The target was the C-terminal domain of a dihydroxyacetone kinase from Bacillota. Its binding site was a largely helical surface on which nonpolar and charged side chains lay close together, and the starting binder was a helical miniprotein of 67 residues.

Target sequence: MQLTANDFVRLFQAWTEIINNNKDYLIKLDAIAGDGDLGLALTDGFNAVMASLEKAETDDIGMLFFQAGKTMSVYAPSSLGTLIAFGLMDAGKSMKGNKVISGCDLSVLLEEFESAIMKRGKAKPGEKTFLDGFDPAVCVLKAATSEDEIPAALRSAAMEAHHGAMSTVGMLAKYGRIAVRGEDSRQILDPGAVVASLMITALAETFAH

Starting binder sequence: MEYTLEELKALVRKYYKENDGSYEKAEEDFQKRFPNVPEADVAEVVFLVDGGDFTEENFLRVKKLAQ

Predicted complex (target, then binder):
């Protein structure tokens, strides 16, 4: 598997589509204990990213991701939108100068994205956040040792991301407005973790041919 | 801001070099000097200067933000 800047434009397009298709669902989930703005903020952000990237003429994967993150930071200023924006920018910093990466390099890209979100959000897996839908996928992709394993690993990553997101029911919330609910937060499916699961699903649909 | 385009680029390269090529630490140094520039714009300055992609348009925007 050889991935170019154009392949990642397709990924951003798939992310934009899956978030738009789930906009109302994310609004409903976020309204339970949050501001109810998550679905709107992320659709605005990804739509702006797509418009920006369709005009981009770069073959540098790092430049592409950084441009996407910078655009997201302007158009999706919610808590999670800001974290995703810096995740994209840090992934961009790590890939700067790369015109092609392998399928095995996807785990490195996702690790950089995740690390930025952990640092800025001051959270880790198991704390009822985006990371609970995202980290299981990172773990699956890191375990793939050859290019031949990547399509199957992407499909498994989507399944594990879904399971990780669903497992946020039962967790005590530590962060955000939901944390005000204390023990009642255990009943609530984390909307950020659902966003992560949707993003990994779109990643798999894009590259697990 | 009293810096010219080339002086600002030189300052960012200095921060980058002094910090052993760490974007994060160069960004921290730039942010301390220019506290009014939003964090994402600081990241953009360092990122674009490093690659030689920092334009006069980028400079004028940062100059306005630093006011």
């Amino acid at each position: 598997m050889q991935l170019t800047a154009n392949d990642f434009v397709r990924l951003f397009q798939a992310w934009t589509e899956i978030i738009n298709n789930n906009k109302d669902y994310l609004i409903k989930l976020d309204a339970i204990a949050g501001d109810g703005d998550l679905g709107l903020a992320l659709t605005d952000g990804f739509n702006a990213v797509m418009a920006s990237l369709e005009k981009a003429e770069t073959d540098d994967i790092g430049m592409l991701f950084f441009q996407a993150g910078k655009t997201m930071s302007v158009y999706a200023p919610s808590s999670l939108g800001t974290l995703i924006a810096f995740g994209l920018m840090d992934a961009g910093k790590s890939m700067k100068g790369n015109k092609v990466i392998s399928g095995c390099d996807l785990s490195v890209l996702l690790e950089e994205f995740e690390s930025a979100i952990m640092k800025r959000g001051k959270a880790k897996p198991g704390e009822k956040t985006f990371l609970d839908g995202f980290d299981p996928a990172v773990c699956v992709l890191k375990a793939a040792t050859s290019e031949d394993e990547i399509p199957a690993a992407l499909r498994s990553a989507a399944m594990e991301a879904h399971h990780g997101a669903m497992s946020t029911v039962g967790m005590l919330a530590k962060y955000g407005r939901i944390a005000v609910r204390g023990e009642d937060s255990r009943q609530i499916l984390d909307p950020g973790a659902v966003v992560a699961s949707l993003m990994i699903t779109a990643l798999a649909e894009t590259f697990a041919h | 801001m009293e810096y010219t385009l080339e002086e600002l680029k030189a300052l960012v390269r200095k921060y980058y070099k002094e910090n052993d090529g760490s974007y994060e630490k160069a960004e921290e140094d730039f942010q301390k000097r220019f506290p009014n520039v939003p964090e994402a714009d600081v990241a953009e300055v360092v990122f674009l200067v490093d690659g030689g992609d920092f334009t006069e348009e980028n400079f004028l925007r940062v100059k306005k933000l630093a006011q």

On the target, M63, F66, F86 and M89 supplied the nonpolar surface, accompanied by the basic K70, K93, K96, K119 and R120 and the acidic D90. The binder faced this site mainly with helix 3, through E39, A40, D41, A43, E44, F47 and D50, while Y23 and E27 reached it from helix 2. Each trial introduced one or two mutations into the working design, meaning the best design up to that point, and was judged against it. All structures and binding outcomes described here came from computational prediction, and none was measured in the laboratory.

## Trial 1: E44Q and F47Q

With E44Q and F47Q, both in helix 3, computed binding went down sharply. E44 had rested against target F66 and formed a salt bridge with K70, while the F47 ring had lain among target M63, F66, K93 and K96. The variant could not be placed reliably on the target. Glutamine offers neither a negative charge nor an aromatic face, and either loss could have been responsible.

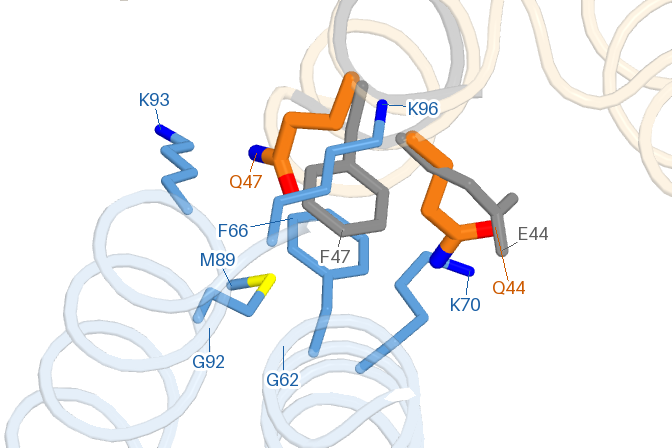
E44Q and F47Q laid onto the earlier pose, with old side chains in gray, new ones in orange and target residues, including F66, K70, K93 and K96, in blue. These views use one predicted model apiece and draw its polar contacts as dashes; only those that persist from model to model count as bonds in the text.

## Trial 2: E44K and F47Y

The combination of E44K and F47Y scored far below the working design, and no dependable binding mode emerged. Lysine put a positive charge where glutamate had paired with target K70, and tyrosine added a hydroxyl to the ring beside target M63 and F66. Charge repulsion was a plausible cause, although the two mutations were not separated.

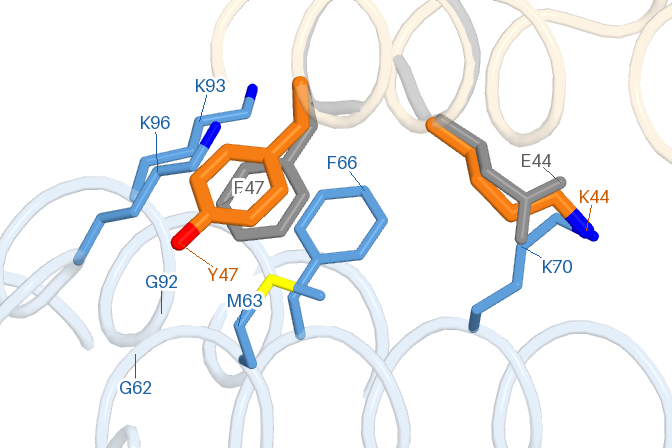
E44K and F47Y superimposed on the earlier pose, near target M63, F66, K70, K93 and K96.

## Trial 3: E27K and E39L

Pairing E27K in helix 2 with E39L in helix 3 was expected to reduce affinity greatly. E27 had formed a salt bridge with target K93, and E39 had formed another with target R120 while leaning on F86. Leucine might suit a phenylalanine neighbour, but neither new residue could pair with a positive charge, which may explain why the model found no convincing complex.

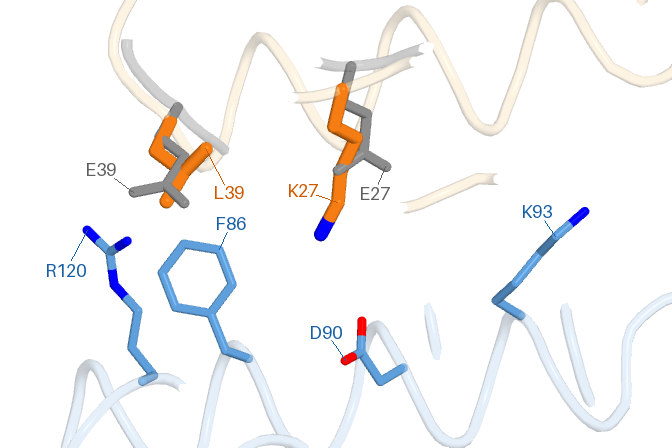
E27K and E39L with target F86, D90, K93 and R120.

## Trial 4: Y3E and A43Y

The variant carrying Y3E and A43Y came out ahead in the prediction and became the working design. In helix 3, the small A43 had reached only target F66, whereas Y43 also lay against F86, M89 and K93. The larger ring probably filled space over the nonpolar surface that alanine had left open. Position 3, in a loop, made no lasting target contact before or after, so the contacts pointed toward A43Y, although no variant isolated it.

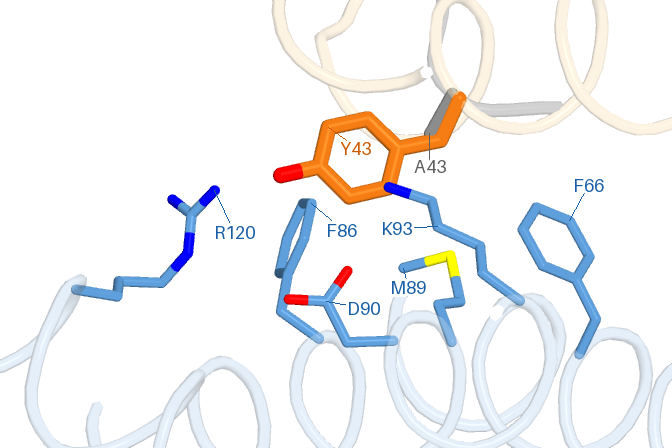
A43Y among target F66, F86, M89, D90, K93 and R120.

## Trial 5: E24D and D50K

Computed binding went up with E24D and D50K, and both mutations were carried forward. In helix 2, the shorter D24 kept the salt bridge that E24 had made with target K119. In helix 3, K50 gave up the bridge between D50 and target K96 and found no stable partner on the target, but the binder's loop residue D53 now paired with K96 instead. The backbone hydrogen bond from binder F47 to that lysine disappeared. This exchange of partners did not clearly explain the gain.

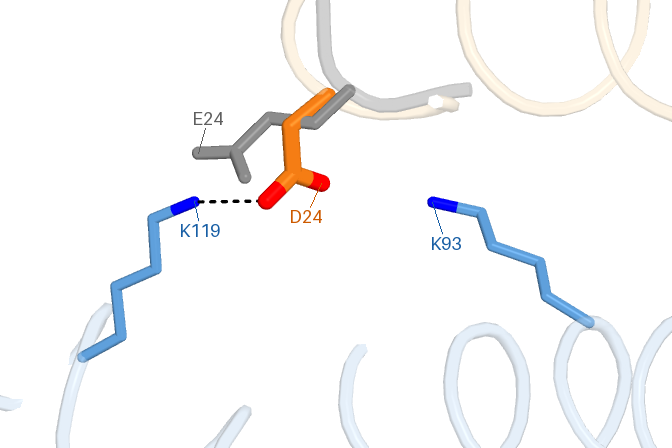
E24D with target K93 and K119.

## Trial 6: E39D and D41I

Together, E39D and D41I came out far behind in the prediction, leaving the binder's position on the target uncertain. Aspartate preserved the charge at position 39 but shortened the side chain that had reached target F86 and R120. Isoleucine removed the carboxylate with which D41 had engaged target K70. Reduced reach, lost charge or both may have weakened this end of helix 3 as a binding surface.

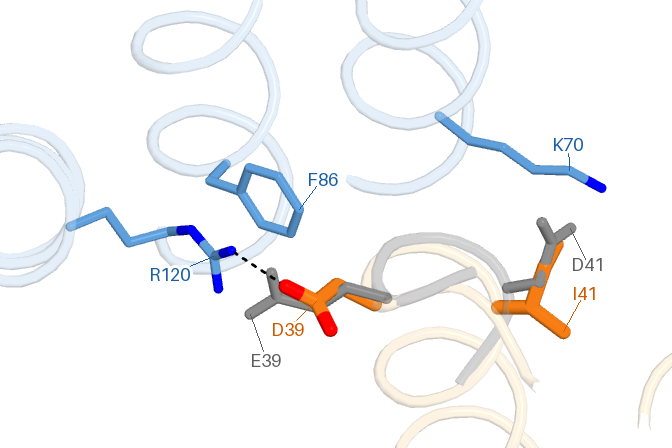
E39D and D41I beside target K70, F86 and R120.

## Trial 7: Y16L

The single mutation Y16L was expected to enhance affinity, and it joined Y3E, E24D, A43Y and D50K in the working design. Position 16 lay in helix 1, where neither tyrosine nor leucine touched the target consistently, so the contacts did not explain the result. Leucine favors helices and might have improved the binder's own fold, but this remained conjecture.

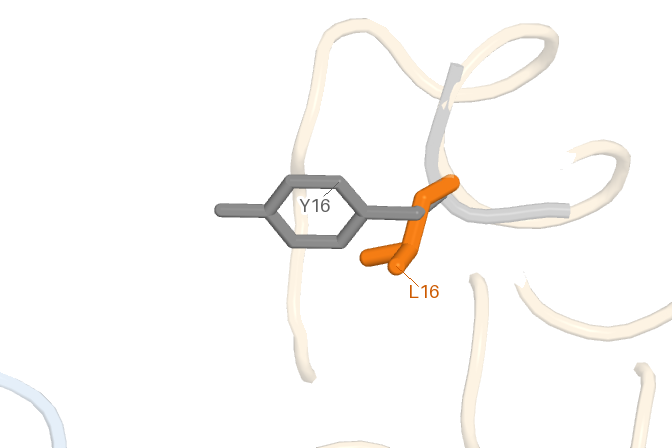
Y16L, with no target residue near enough to be drawn.

## Trial 8: Y23F and F47Y

The aromatic exchanges Y23F and F47Y sent computed binding down steeply. F23 still lay against target K93, and Y47 kept the neighbours of F47 while adding hydrogen bonds to the backbone of target G62 and M63. Elsewhere, binder D53 lost its salt bridge with target K96, and binder D24 gained one with target K93 but came close to the like-charged D90. Burying a hydroxyl means stripping it of water, a cost the new hydrogen bonds may not have repaid, though the effect of Y23F could not be excluded.

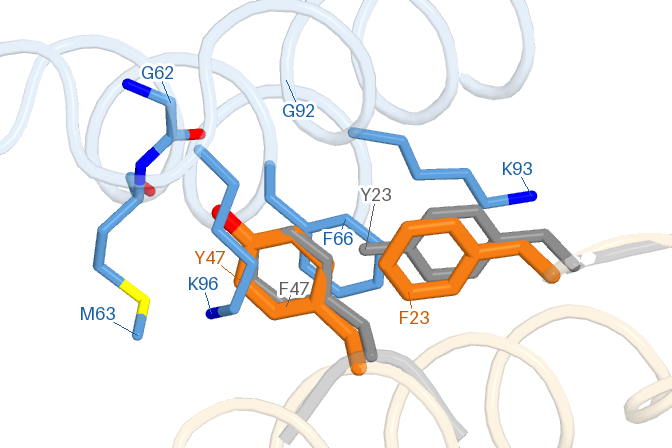
Y23F and F47Y with target G62, M63, F66, K93 and K96.

## Trial 9: D41T

On its own, D41T scored far below the working design. Aspartate had formed a salt bridge from helix 3 to target K70, whereas the neutral threonine only grazed that lysine. The result suggested that the charge at position 41 mattered even with binder E44 available to the same partner, in agreement with the earlier trial containing D41I.

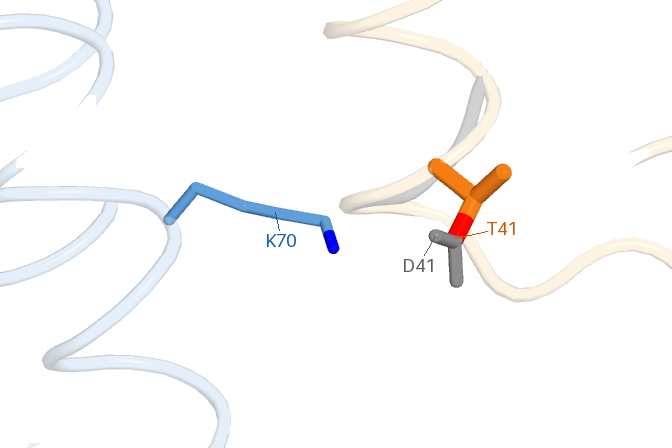
D41T next to target K70.

## Trial 10: E39F

A large fall in computed binding followed E39F. The new ring maintained contact with target F86, but the salt bridge with R120 was gone. Binder Y43 now leaned on that arginine and formed a hydrogen bond with it, evidently without making up the difference. Because the mutation stood alone, it implied that charge pairing at position 39 was worth more than an aromatic contact.

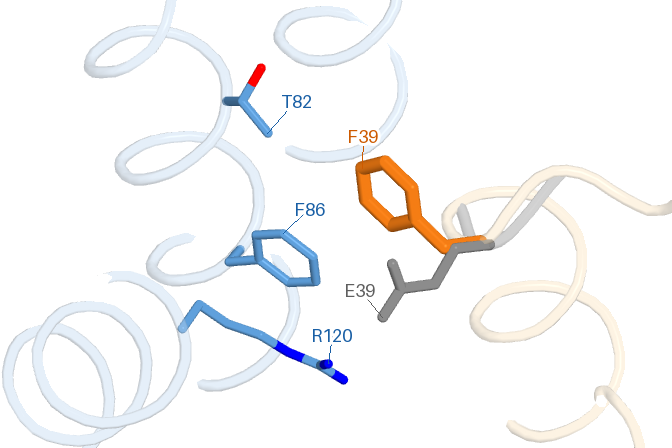
E39F with target T82, F86 and R120.

## Trial 11: E27L and E39K

The prediction put E27L with E39K far behind the working design and yielded no trustworthy arrangement of the two proteins. Leucine could not reproduce the salt bridge from E27 to target K93, and lysine placed a positive charge at the position that had paired with target R120. As in trial 3, one acid was neutralized and the other reversed, probably a poor match for this basic surface.

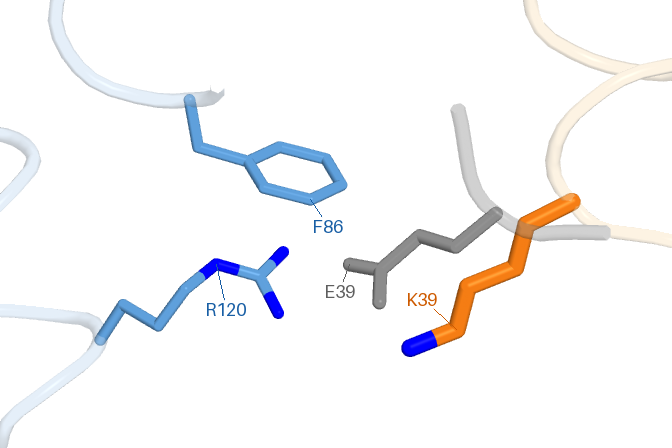
E39K laid onto the earlier pose, beside target F86 and R120.

## Trial 12: Y23P and G51D

Introducing Y23P and G51D was expected to reduce affinity substantially. G51 in helix 3 had scarcely reached target K96, and D51 now rested against it in a salt bridge. P23, however, lost the contact that tyrosine had made with target K93. Binder A40 also moved from target K70 to M89, and binder D53 left target M63. Proline lacks a backbone amide hydrogen and may have disturbed helix 2, although crowding by the new aspartate was also possible.

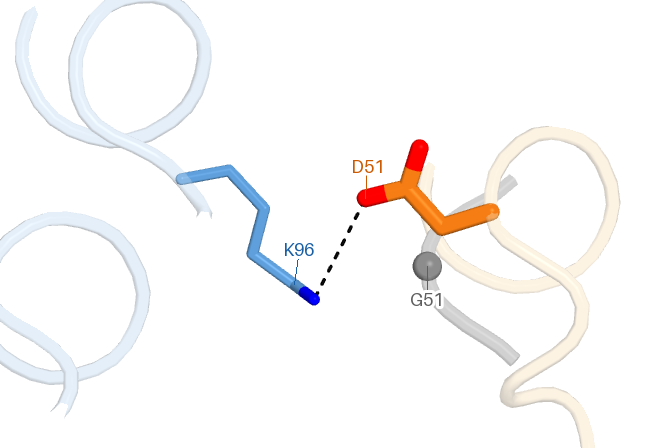
G51D next to target K96.

## Trial 13: Y23D and E39W

Y23D combined with E39W scored far below the working design. D23 replaced the tyrosine's packing against target K93 with a salt bridge, and W39 spread across target S73, T82, A85, F86 and M89 but could not pair with R120. Binder Y43 engaged that arginine and lost target F66, while binder D53 lost target M63. The broad tryptophan contact apparently did not compensate for what the two mutations removed.

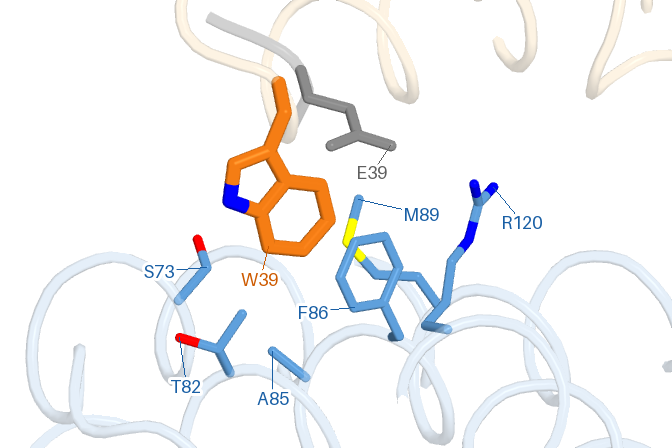
E39W among target S73, T82, A85, F86, M89 and R120.

## Trial 14: D24E and E39Y

With D24E and E39Y, computed binding went down markedly, and the complex could not be modelled with confidence. D24E restored a glutamate that had already paired with target K119 in an earlier design. Suspicion therefore fell more on E39Y, which, like the isolated E39F, removed the acid facing target R120, although this trial could not divide the effect.

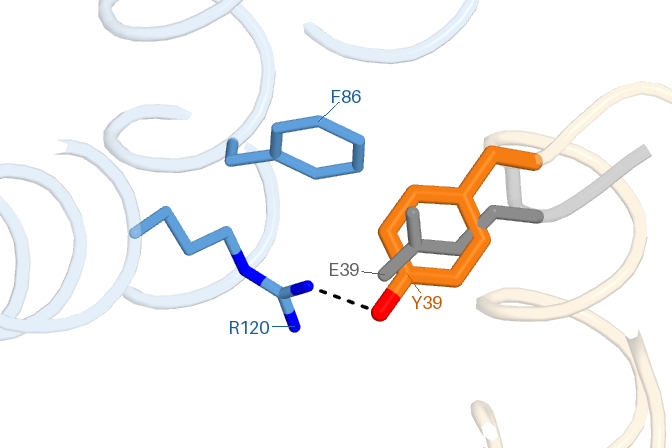
E39Y with target F86 and R120.

## Trial 15: Y43K and R61I

The Y43K and R61I variant came out far behind in the prediction. Isoleucine in helix 4 removed a positive charge that had sat near target K70, in principle a favorable change. K43, however, held none of the tyrosine's contacts with target F66, F86, M89 and K93. The binder shifted on the target, and its D53 lost contact with target M63. A lysine was probably ill suited to a nonpolar patch bordered by basic residues.

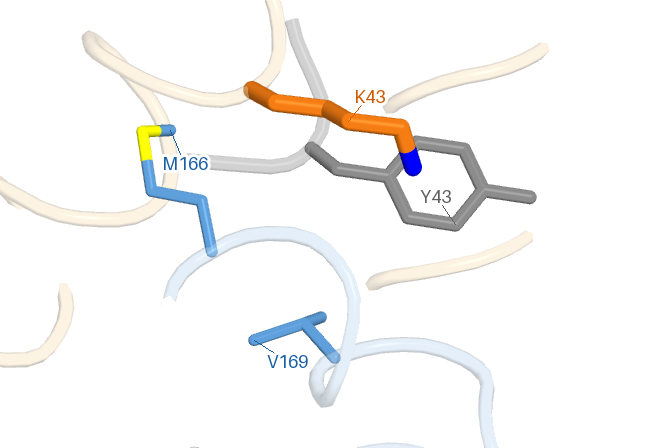
Y43K with the old binder laid onto the new pose, showing target M166 and V169.

## Trial 16: D53L

The loop mutation D53L lowered computed binding by a wide margin. Leucine still touched target M63, as aspartate had, but could not form the salt bridge with K96, and binder L48 also lost its contact with M63. Although a nonpolar residue might seem a natural neighbour for methionine, the charge appeared to be the more valuable feature here.

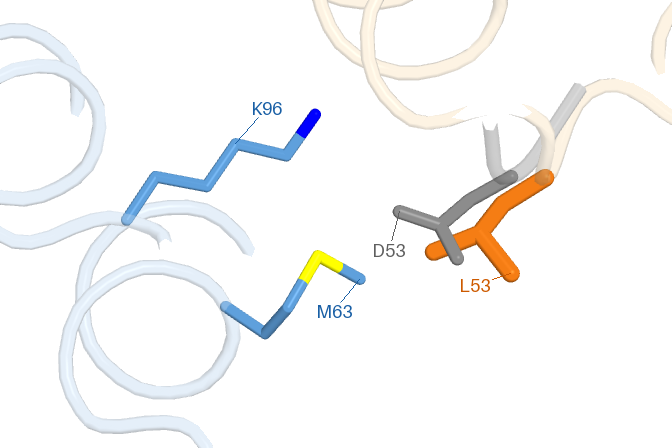
D53L with target M63 and K96.

## Trial 17: Y43E and G51Q

A large reduction in affinity was expected from Y43E with G51Q. E43 formed salt bridges with target K93 and R120 and still touched F86, but it gave up F66 and M89 and approached the acidic D90. Q51 formed a hydrogen bond with target K96, while binder D53 lost its bridge to that lysine and, along with binder L48, its contact with target M63. As with Y43K, a charged side chain seemed a poor substitute for the ring, though neither mutation was tested alone.

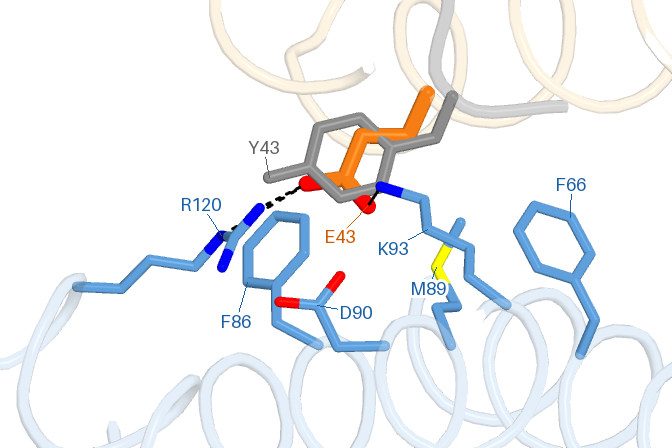
Y43E among target F66, F86, M89, D90, K93 and R120.

## Trial 18: Y23D and E27Q

The helix 2 mutations Y23D and E27Q scored below the working design. Target K93 had been held between the ring of Y23 and the charge of E27. Afterwards, D23 made only marginal contact with it, Q27 offered a neutral hydrogen bond in place of the salt bridge, and binder D53 lost target M63. A looser hold on K93 was a likely explanation.

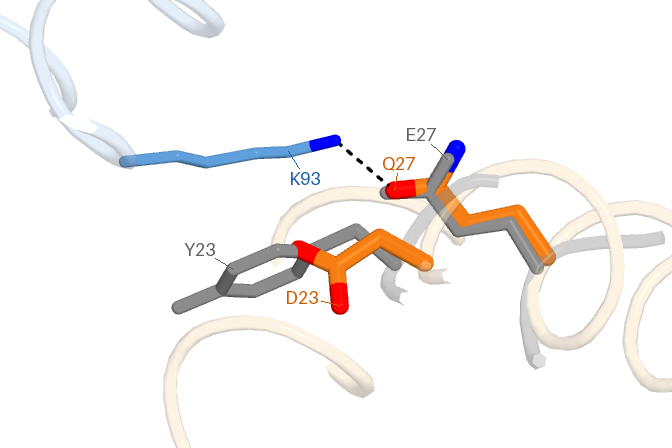
Y23D and E27Q around target K93.

## The final design and the preferences of the site

The best design overall was the one established in trial 7. It carried Y3E, Y16L, E24D, A43Y and D50K, had a confidently modelled interface, and came out far ahead of the starting binder in the prediction.

Final binder sequence: MEETLEELKALVRKYLKENDGSYDKAEEDFQKRFPNVPEADVYEVVFLVKGGDFTEENFLRVKKLAQ

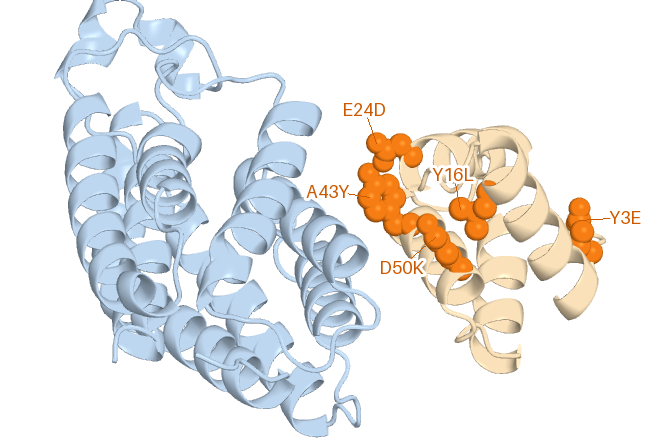
The whole final complex, with the target in pale blue, the binder in pale orange and side chains that differ from the start as orange spheres.

The predictions favored an aromatic centre surrounded by acids. At the centre, binder Y43 covered target F66, F86, M89 and K93, and binder F47 lay against target M63, F66, K93 and K96, supported by binder L48 on M63 and binder Y23 on K93. Around it, the binder's acids met the target's bases: E39 with R120, D41 and E44 with K70, D53 with K96, E27 with K93, and D24 with K119. The evidence was firmest for E39, D41 and D53, where single neutral replacements each caused a large drop in computed binding.

The predictions disfavored removing or reversing these charges. On the less direct evidence of paired mutations, they also disfavored a charged residue at binder position 43, a more polar one at 47 and the replacement of Y23. Additional contacts did not rescue variants that gave up established ones, so the preferred binder kept its rings on the nonpolar patch and a carboxylate within reach of each surrounding lysine and arginine.